Interviewer: The target is a eukaryotic protein containing a cold-shock domain, and the binder is a 93-residue minibinder.

Target sequence: MTERVKGTVKWFNTTKGFGFITPVVGGEDLFVHQSSLKSDGYRSLNDGDAVEFSIGFGNDGRTKAVEVTAPGVLH

Starting design: SPEKIYVRIPKDNDAMLARFRGKDGRIYYERVDVSKFDPESQELFKDLVEMYREGEIAREELARLIRNNFPGVFRRLEEKYGVKFEVEVEVEQ

Backbone model:
Amino acid sequence: MTERVKGTVKWFNTTKGFGFITPVVGGEDLFVHQSSLKSDGYRSLNDGDAVEFSIGFGNDGRTKAVEVTAPGVLH
Amino acid sequence: SPEKIYVRIPKDNDAMLARFRGKDGRIYYERVDVSKFDPESQELFKDLVEMYREGEIAREELARLIRNNFPGVFRRLEEKYGVKFEVEVEVEQ
């Protein structure tokens, strides 16, 4: 069972397909790849978006955001 | 208390060329070969450096992102030389 964390998109580069999320509880910004976005068609994020995510691990002990969702999506 | 580690990044973004003072006071040089990283890590490193070269992120932010997203690199060097590092980056033009 994976704990959900809230955060804010610091920036997301749509051309490169990745960005970073600042957790609301603090700590280091977390890497997010577009492949980790749980969306019915959105494969991008906007700077400043509120998101929820789980903590995943990459190679070399790097932590990252996975299963990223954006509750409160605009019209 | 952390020692500065100066990470020079060559123009082709394929290495981190580290220079730092060891616990014994001597200056050491270590080459970290990015081409031996897993594909995701190689892509992240090259993209971060490219964003810096394009002016999308500042030097201080690049240093922070490299430190935090390649922690095994710095942990290995810290263990080998018995020091803790604060990362500074120099990107070759």

How does the starting design sit?

Designer: All structures and binding changes here are computed predictions, not observations. The binder lays mainly its first two helices across the target's strands. Its Leu44, Leu48, Met51 and Leu65 cover an aromatic patch formed by target Trp11, Phe18, Phe20 and Phe31. Around that patch, polar binder residues meet charged target residues, including Lys16, Glu28, Arg62 and Lys64.

Interviewer: Does the binder substitution Leu65Phe sacrifice binding strength?

Designer: Yes, predicted strength falls. Leu65, in helix 2, rests against target Phe20, whereas the mutant cannot be placed reliably. A rigid ring may be too bulky there.

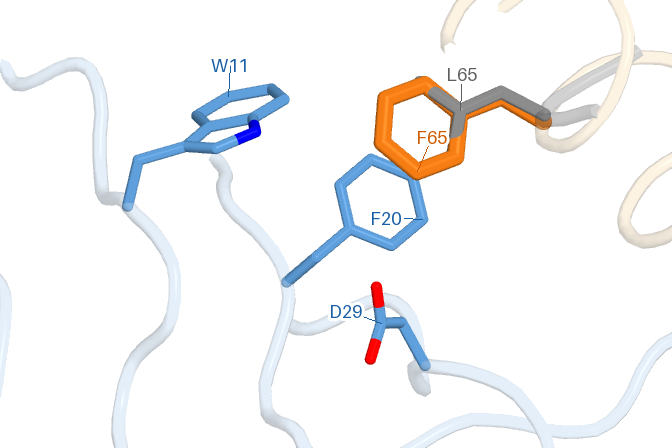
Leu65Phe, with the old side chain gray, the new one orange, and target Trp11, Phe20 and Asp29 blue. The close-ups each come from a single predicted structure, whose polar contacts are dashed; the discussion ignores those that don't recur across predictions.

Interviewer: Is Ser41Thr/Pro71His a favourable change?

Designer: No, it is predicted to be unfavourable. Ser41 in helix 1 hydrogen-bonds to target Arg62, and Pro71 in helix 3 lies against that same arginine. The mutant's placement is uncertain, and neither substitution can be blamed alone.

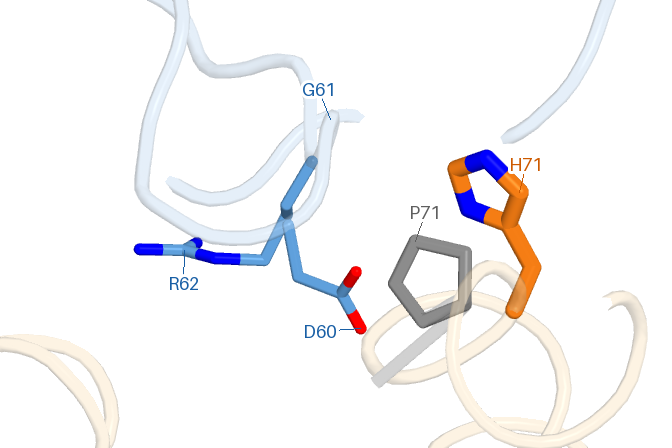
Pro71His with target Asp60, Gly61 and Arg62.

Interviewer: Would Pro10Ser be a gain or a loss?

Designer: Neither, as modelled. This loop position makes no lasting target contact with either residue. Elsewhere, binder Arg76 gains a salt bridge to target Asp60, while binder Asn69 loses its backbone hydrogen bond to target Arg62. The starting design stays.

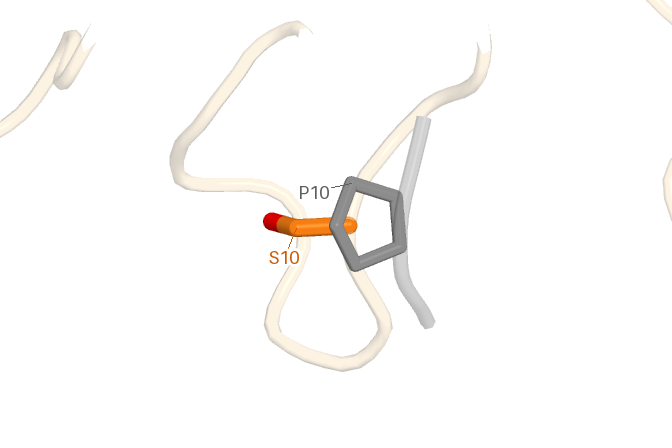
Pro10Ser, with no target residue near enough to draw.

Interviewer: What is the expected outcome of Asn69Glu?

Designer: Binding is likely to be greatly impaired. Asn69, in helix 2, touches target Phe20 and Arg62, and its backbone hydrogen-bonds to that arginine. The mutant finds no dependable binding mode, perhaps because burying a charge beside an aromatic ring is costly.

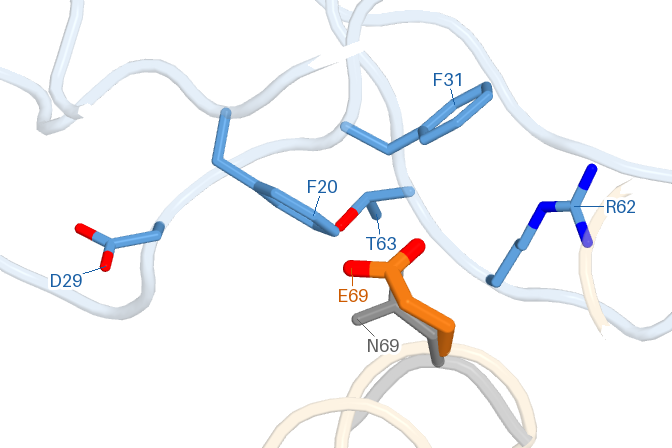
Asn69Glu with target Phe20, Asp29, Phe31, Arg62 and Thr63.

Interviewer: Does Asp47Asn sacrifice strength?

Designer: No, predicted strength improves, making this the best design so far. Asp47, in helix 1, lies against target Lys16 and Phe18 and forms a salt bridge with the lysine. Asparagine keeps the packing without the bridge. A neutral amide may be easier to shield from water beside that ring.

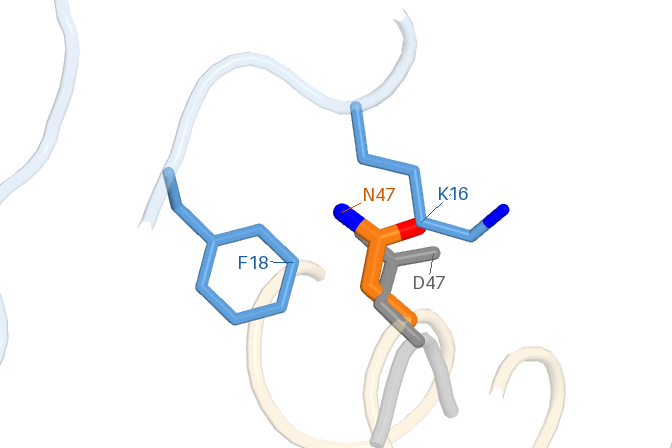
Asp47Asn with target Lys16 and Phe18.

Interviewer: On that background, is Asp38Glu favourable?

Designer: No, the prediction is unfavourable. In the best design so far, loop residue Asp38 touches and hydrogen-bonds to target Asn59. Glutamate does both and also bonds to that residue's backbone, but binder Asn69 loses its backbone bond to target Arg62. The longer side chain may shift how the binder sits.

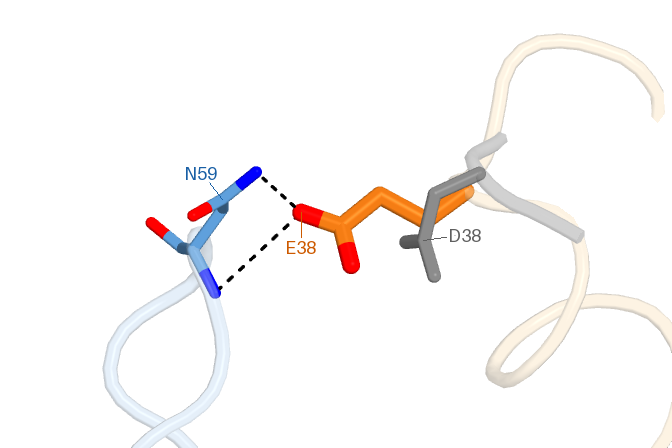
Asp38Glu with target Asn59.

Interviewer: Would Asn68Tyr be a gain or a loss?

Designer: A predicted loss. Asn68, in helix 2, hydrogen-bonds to target Glu28. With tyrosine, no trustworthy arrangement emerges; a large ring may fit poorly at this polar edge.

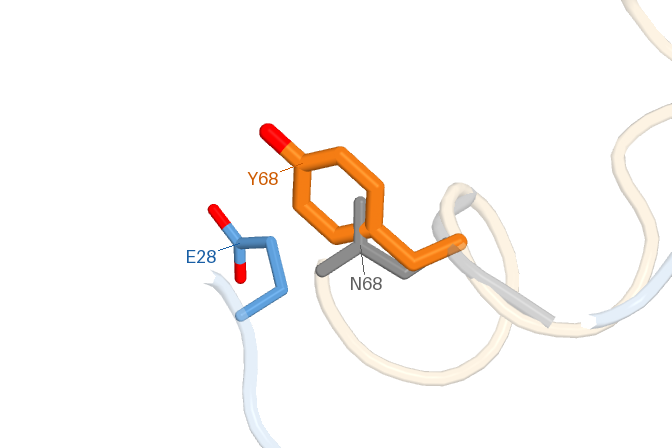
Asn68Tyr with target Glu28.

Interviewer: How is Gly72Tyr expected to compare with the best design so far?

Designer: Binding is likely impaired. The backbone of Gly72, in helix 3, hydrogen-bonds to target Asp60, while tyrosine instead leans on target Asp60 and Gly61. Binder Ser41 gains a bond to that aspartate, but binder Asp38 leaves target Asn59 and approaches Asp60's like charge. Binder Asn69 also loses its backbone bond. The added bulk seems to rearrange contacts around this target loop.

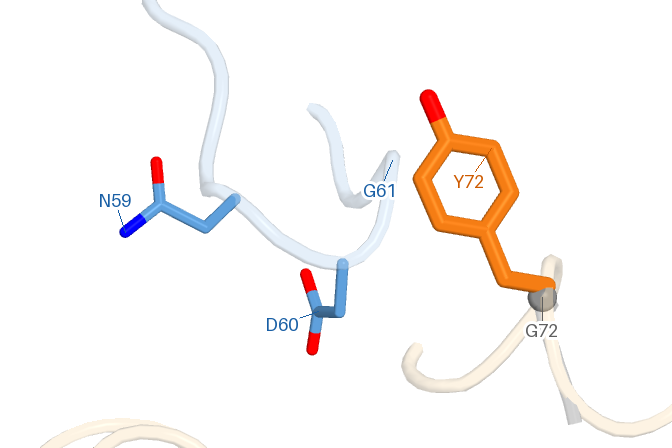
Gly72Tyr with target Asn59, Asp60 and Gly61.

Interviewer: Does Pro39Glu/Glu78Arg sacrifice strength?

Designer: No, computed strength improves, and both substitutions are carried forward. Position 39 in helix 1 and position 78 in helix 3 have no persistent target contact before or after. Nearby, binder Glu40 gains packing against target Lys64. The contacts explain little more, and neither substitution can take sole credit.

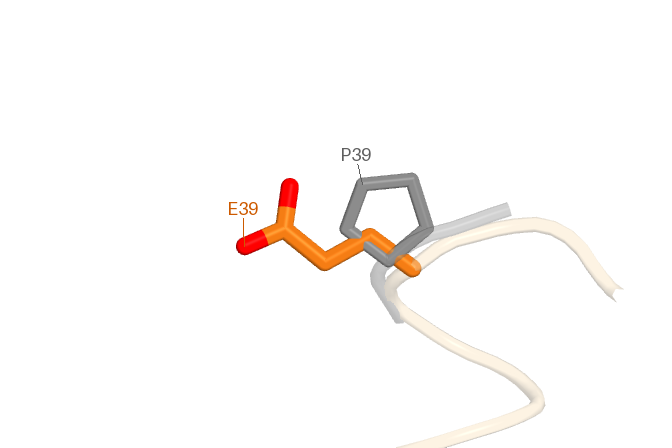
Pro39Glu, with no target residue near enough to draw.

Interviewer: Is Asp38Ser/Leu44Trp favourable?

Designer: No, it is predicted to be strongly unfavourable. Binder Asp38 holds target Asn59, and Leu44 in helix 1 nestles among target Phe18, Phe31 and Arg62. The mutant has no convincing fit. Tryptophan may overfill that space, though the serine could also contribute.

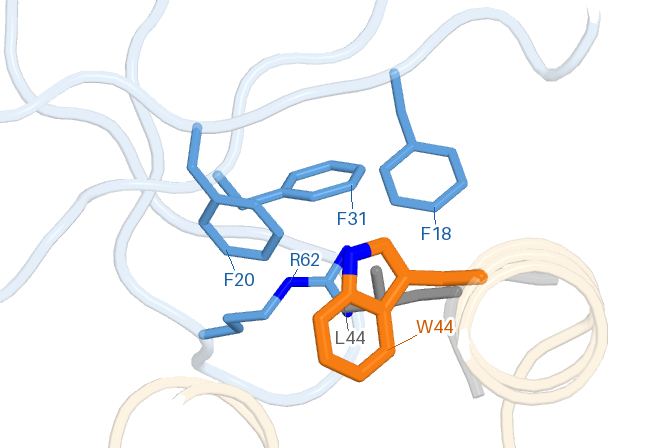
Leu44Trp with target Phe18, Phe20, Phe31 and Arg62.

Interviewer: Would Ser41Asp/Asn47Ser be a gain or a loss?

Designer: A loss, as modelled. Binder position 41 trades its hydrogen bond to target Arg62 for a salt bridge. The shorter Ser47 still reaches target Phe18 but not Lys16, and binder Glu40 loses its packing against target Lys64. Lost packing may outweigh the new bridge, but the substitutions' effects cannot be separated.

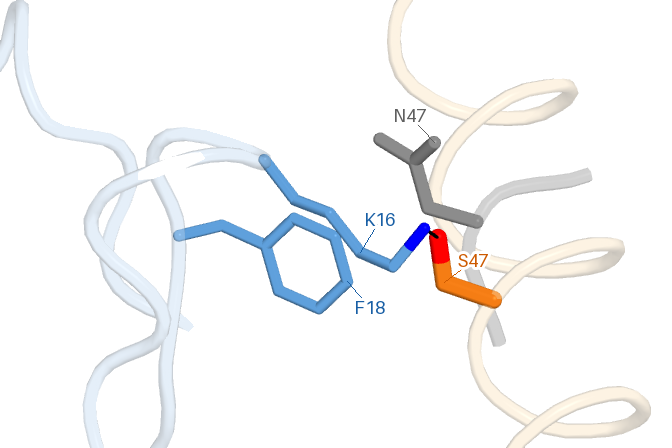
Asn47Ser with target Lys16 and Phe18.

Interviewer: What is expected of Ser41Asn?

Designer: Binding is likely impaired. Asparagine keeps the hydrogen bond to target Arg62, but binder Glu40 loses packing against target Phe31 and Lys64, and binder Asn69 loses its backbone bond. Serine's small size may matter, which would also fit the mutants containing threonine or aspartate here.

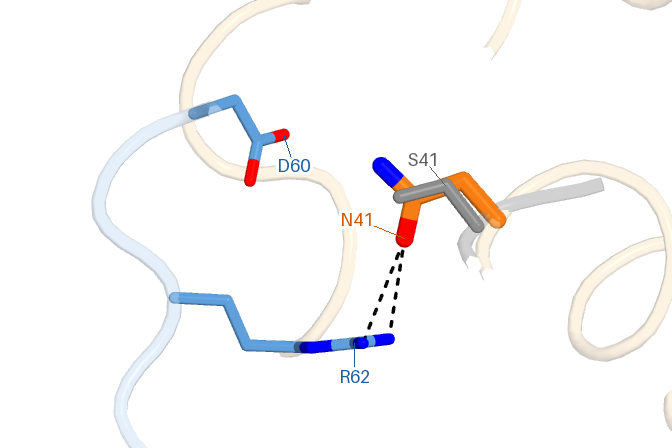
Ser41Asn with target Asp60 and Arg62.

Interviewer: Does Asp38Leu/Glu40Asn sacrifice strength?

Designer: Yes, predicted strength drops sharply. Glu40, in helix 1, lies against target Phe31 and Lys64 and forms salt bridges with target Arg62 and Lys64. Asparagine lacks that charge, and leucine cannot replace the side-chain hydrogen bonding of binder Asp38. Either could matter, but the mutant's position is too uncertain to tell.

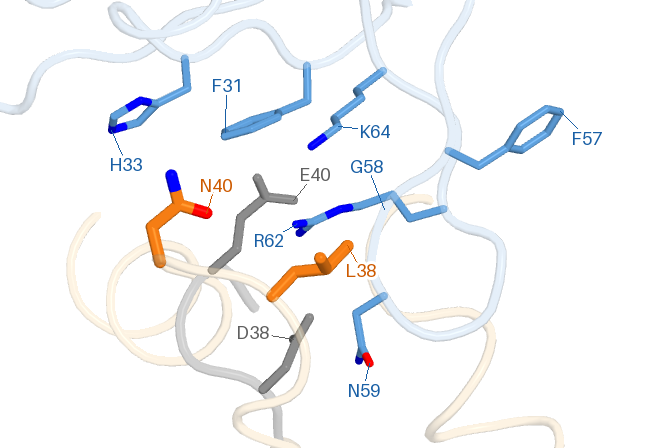
Asp38Leu/Glu40Asn with target residues including Phe31, His33, Asn59, Arg62 and Lys64.

Interviewer: Is Asp38His favourable?

Designer: No, the prediction is strongly unfavourable. Histidine still touches target Asn59 but loses the hydrogen bond. Binder Ser41 gains a bond to target Asp60, while binder Arg75 loses its salt bridge there. Binder Glu40's packing against target Lys64 and binder Asn69's backbone bond also go. Together, the variants suggest that position 38 suits a short, acidic hydrogen-bond acceptor.

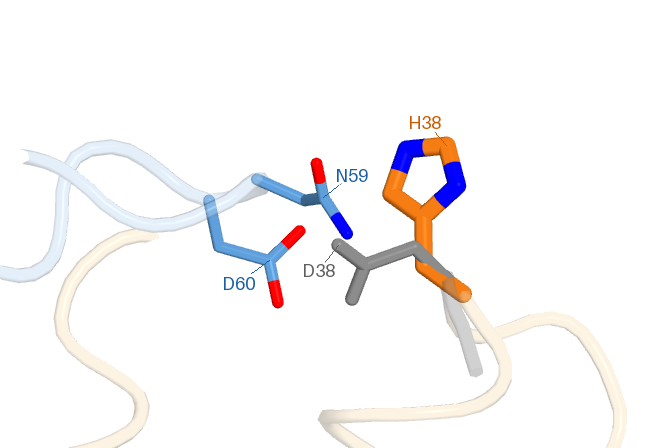
Asp38His with target Asn59 and Asp60.

Interviewer: Would Val73Thr be a gain or a loss?

Designer: A predicted gain, giving a new best design so far. Val73, in helix 3, only grazes target Asp60. Threonine is similar in size but carries a hydroxyl, and it hydrogen-bonds to that aspartate through both side chain and backbone, which plausibly explains the gain. Binder Pro71 also settles against target Asp60, and binder Glu43 bonds to target His33, although binder Arg75 loses its salt bridge.

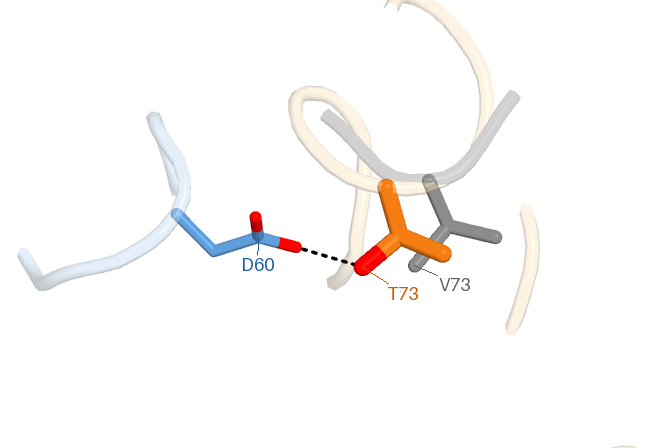
Val73Thr with target Asp60.

Interviewer: What is the expected outcome of Asn47Glu against that design?

Designer: Binding is likely impaired. Glutamate keeps contact with target Lys16 and Phe18, restores the salt bridge to the lysine and adds a hydrogen bond to target Asn13. Binder Leu44 also reaches target Phe20. However, binder Leu48, Met51 and Glu43 lose their contacts with target Phe18, Lys16 and His33, respectively. Both acids trail asparagine here, suggesting that the charge costs more than its bridge returns.

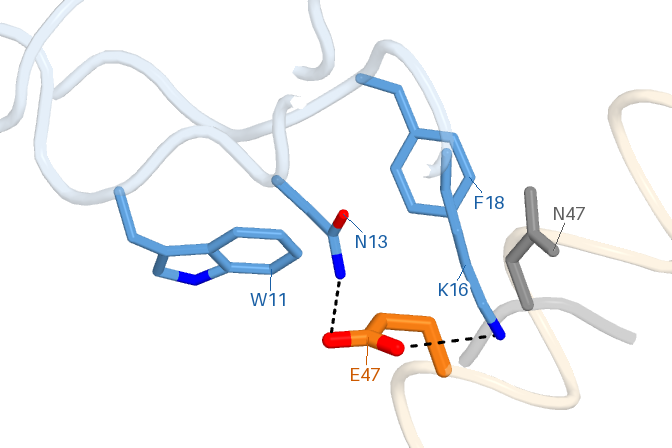
Asn47Glu with target Trp11, Asn13, Lys16 and Phe18.

Interviewer: Which design is best overall?

Designer: The one carrying Pro39Glu/Asp47Asn/Val73Thr/Glu78Arg. It is predicted to bind far better than the start, and its interface is modelled with confidence.

Final sequence: SPEKIYVRIPKDNDAMLARFRGKDGRIYYERVDVSKFDEESQELFKNLVEMYREGEIAREELARLIRNNFPGTFRRLREKYGVKFEVEVEVEQ

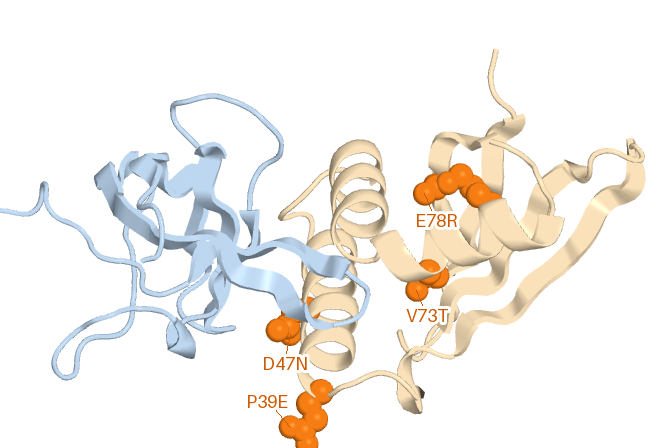
The final complex, with the target pale blue, the binder pale orange, and side chains that differ from the start as orange spheres.

Interviewer: What does this target want from a binder?

Designer: The predictions favour moderately sized hydrophobic side chains over the target's aromatic patch, supplied by binder Leu44, Leu48, Met51 and Leu65. Beside those rings, they favour neutral amides at binder positions 47 and 69.

Around that centre, they favour closely fitted polar groups. Binder Glu40 pairs with target Arg62 and Lys64, the binder's small Ser41 bonds to the same arginine, and binder Asn68 meets target Glu28. Binder Asp38, Gly72 and Thr73 hydrogen-bond to the target's Asn59 and Asp60, with binder Pro71 alongside. Binder Glu39 and Arg78 are supported only as a pair.

The predictions argue against aromatic bulk at binder positions 65, 68 and 72, and possibly 44 and 71. They also disfavour acids at 47 and 69, and the replacements tried for binder Asp38 and Ser41. An extra salt bridge or hydrogen bond does not assure better predicted binding when neighbouring contacts are lost with it.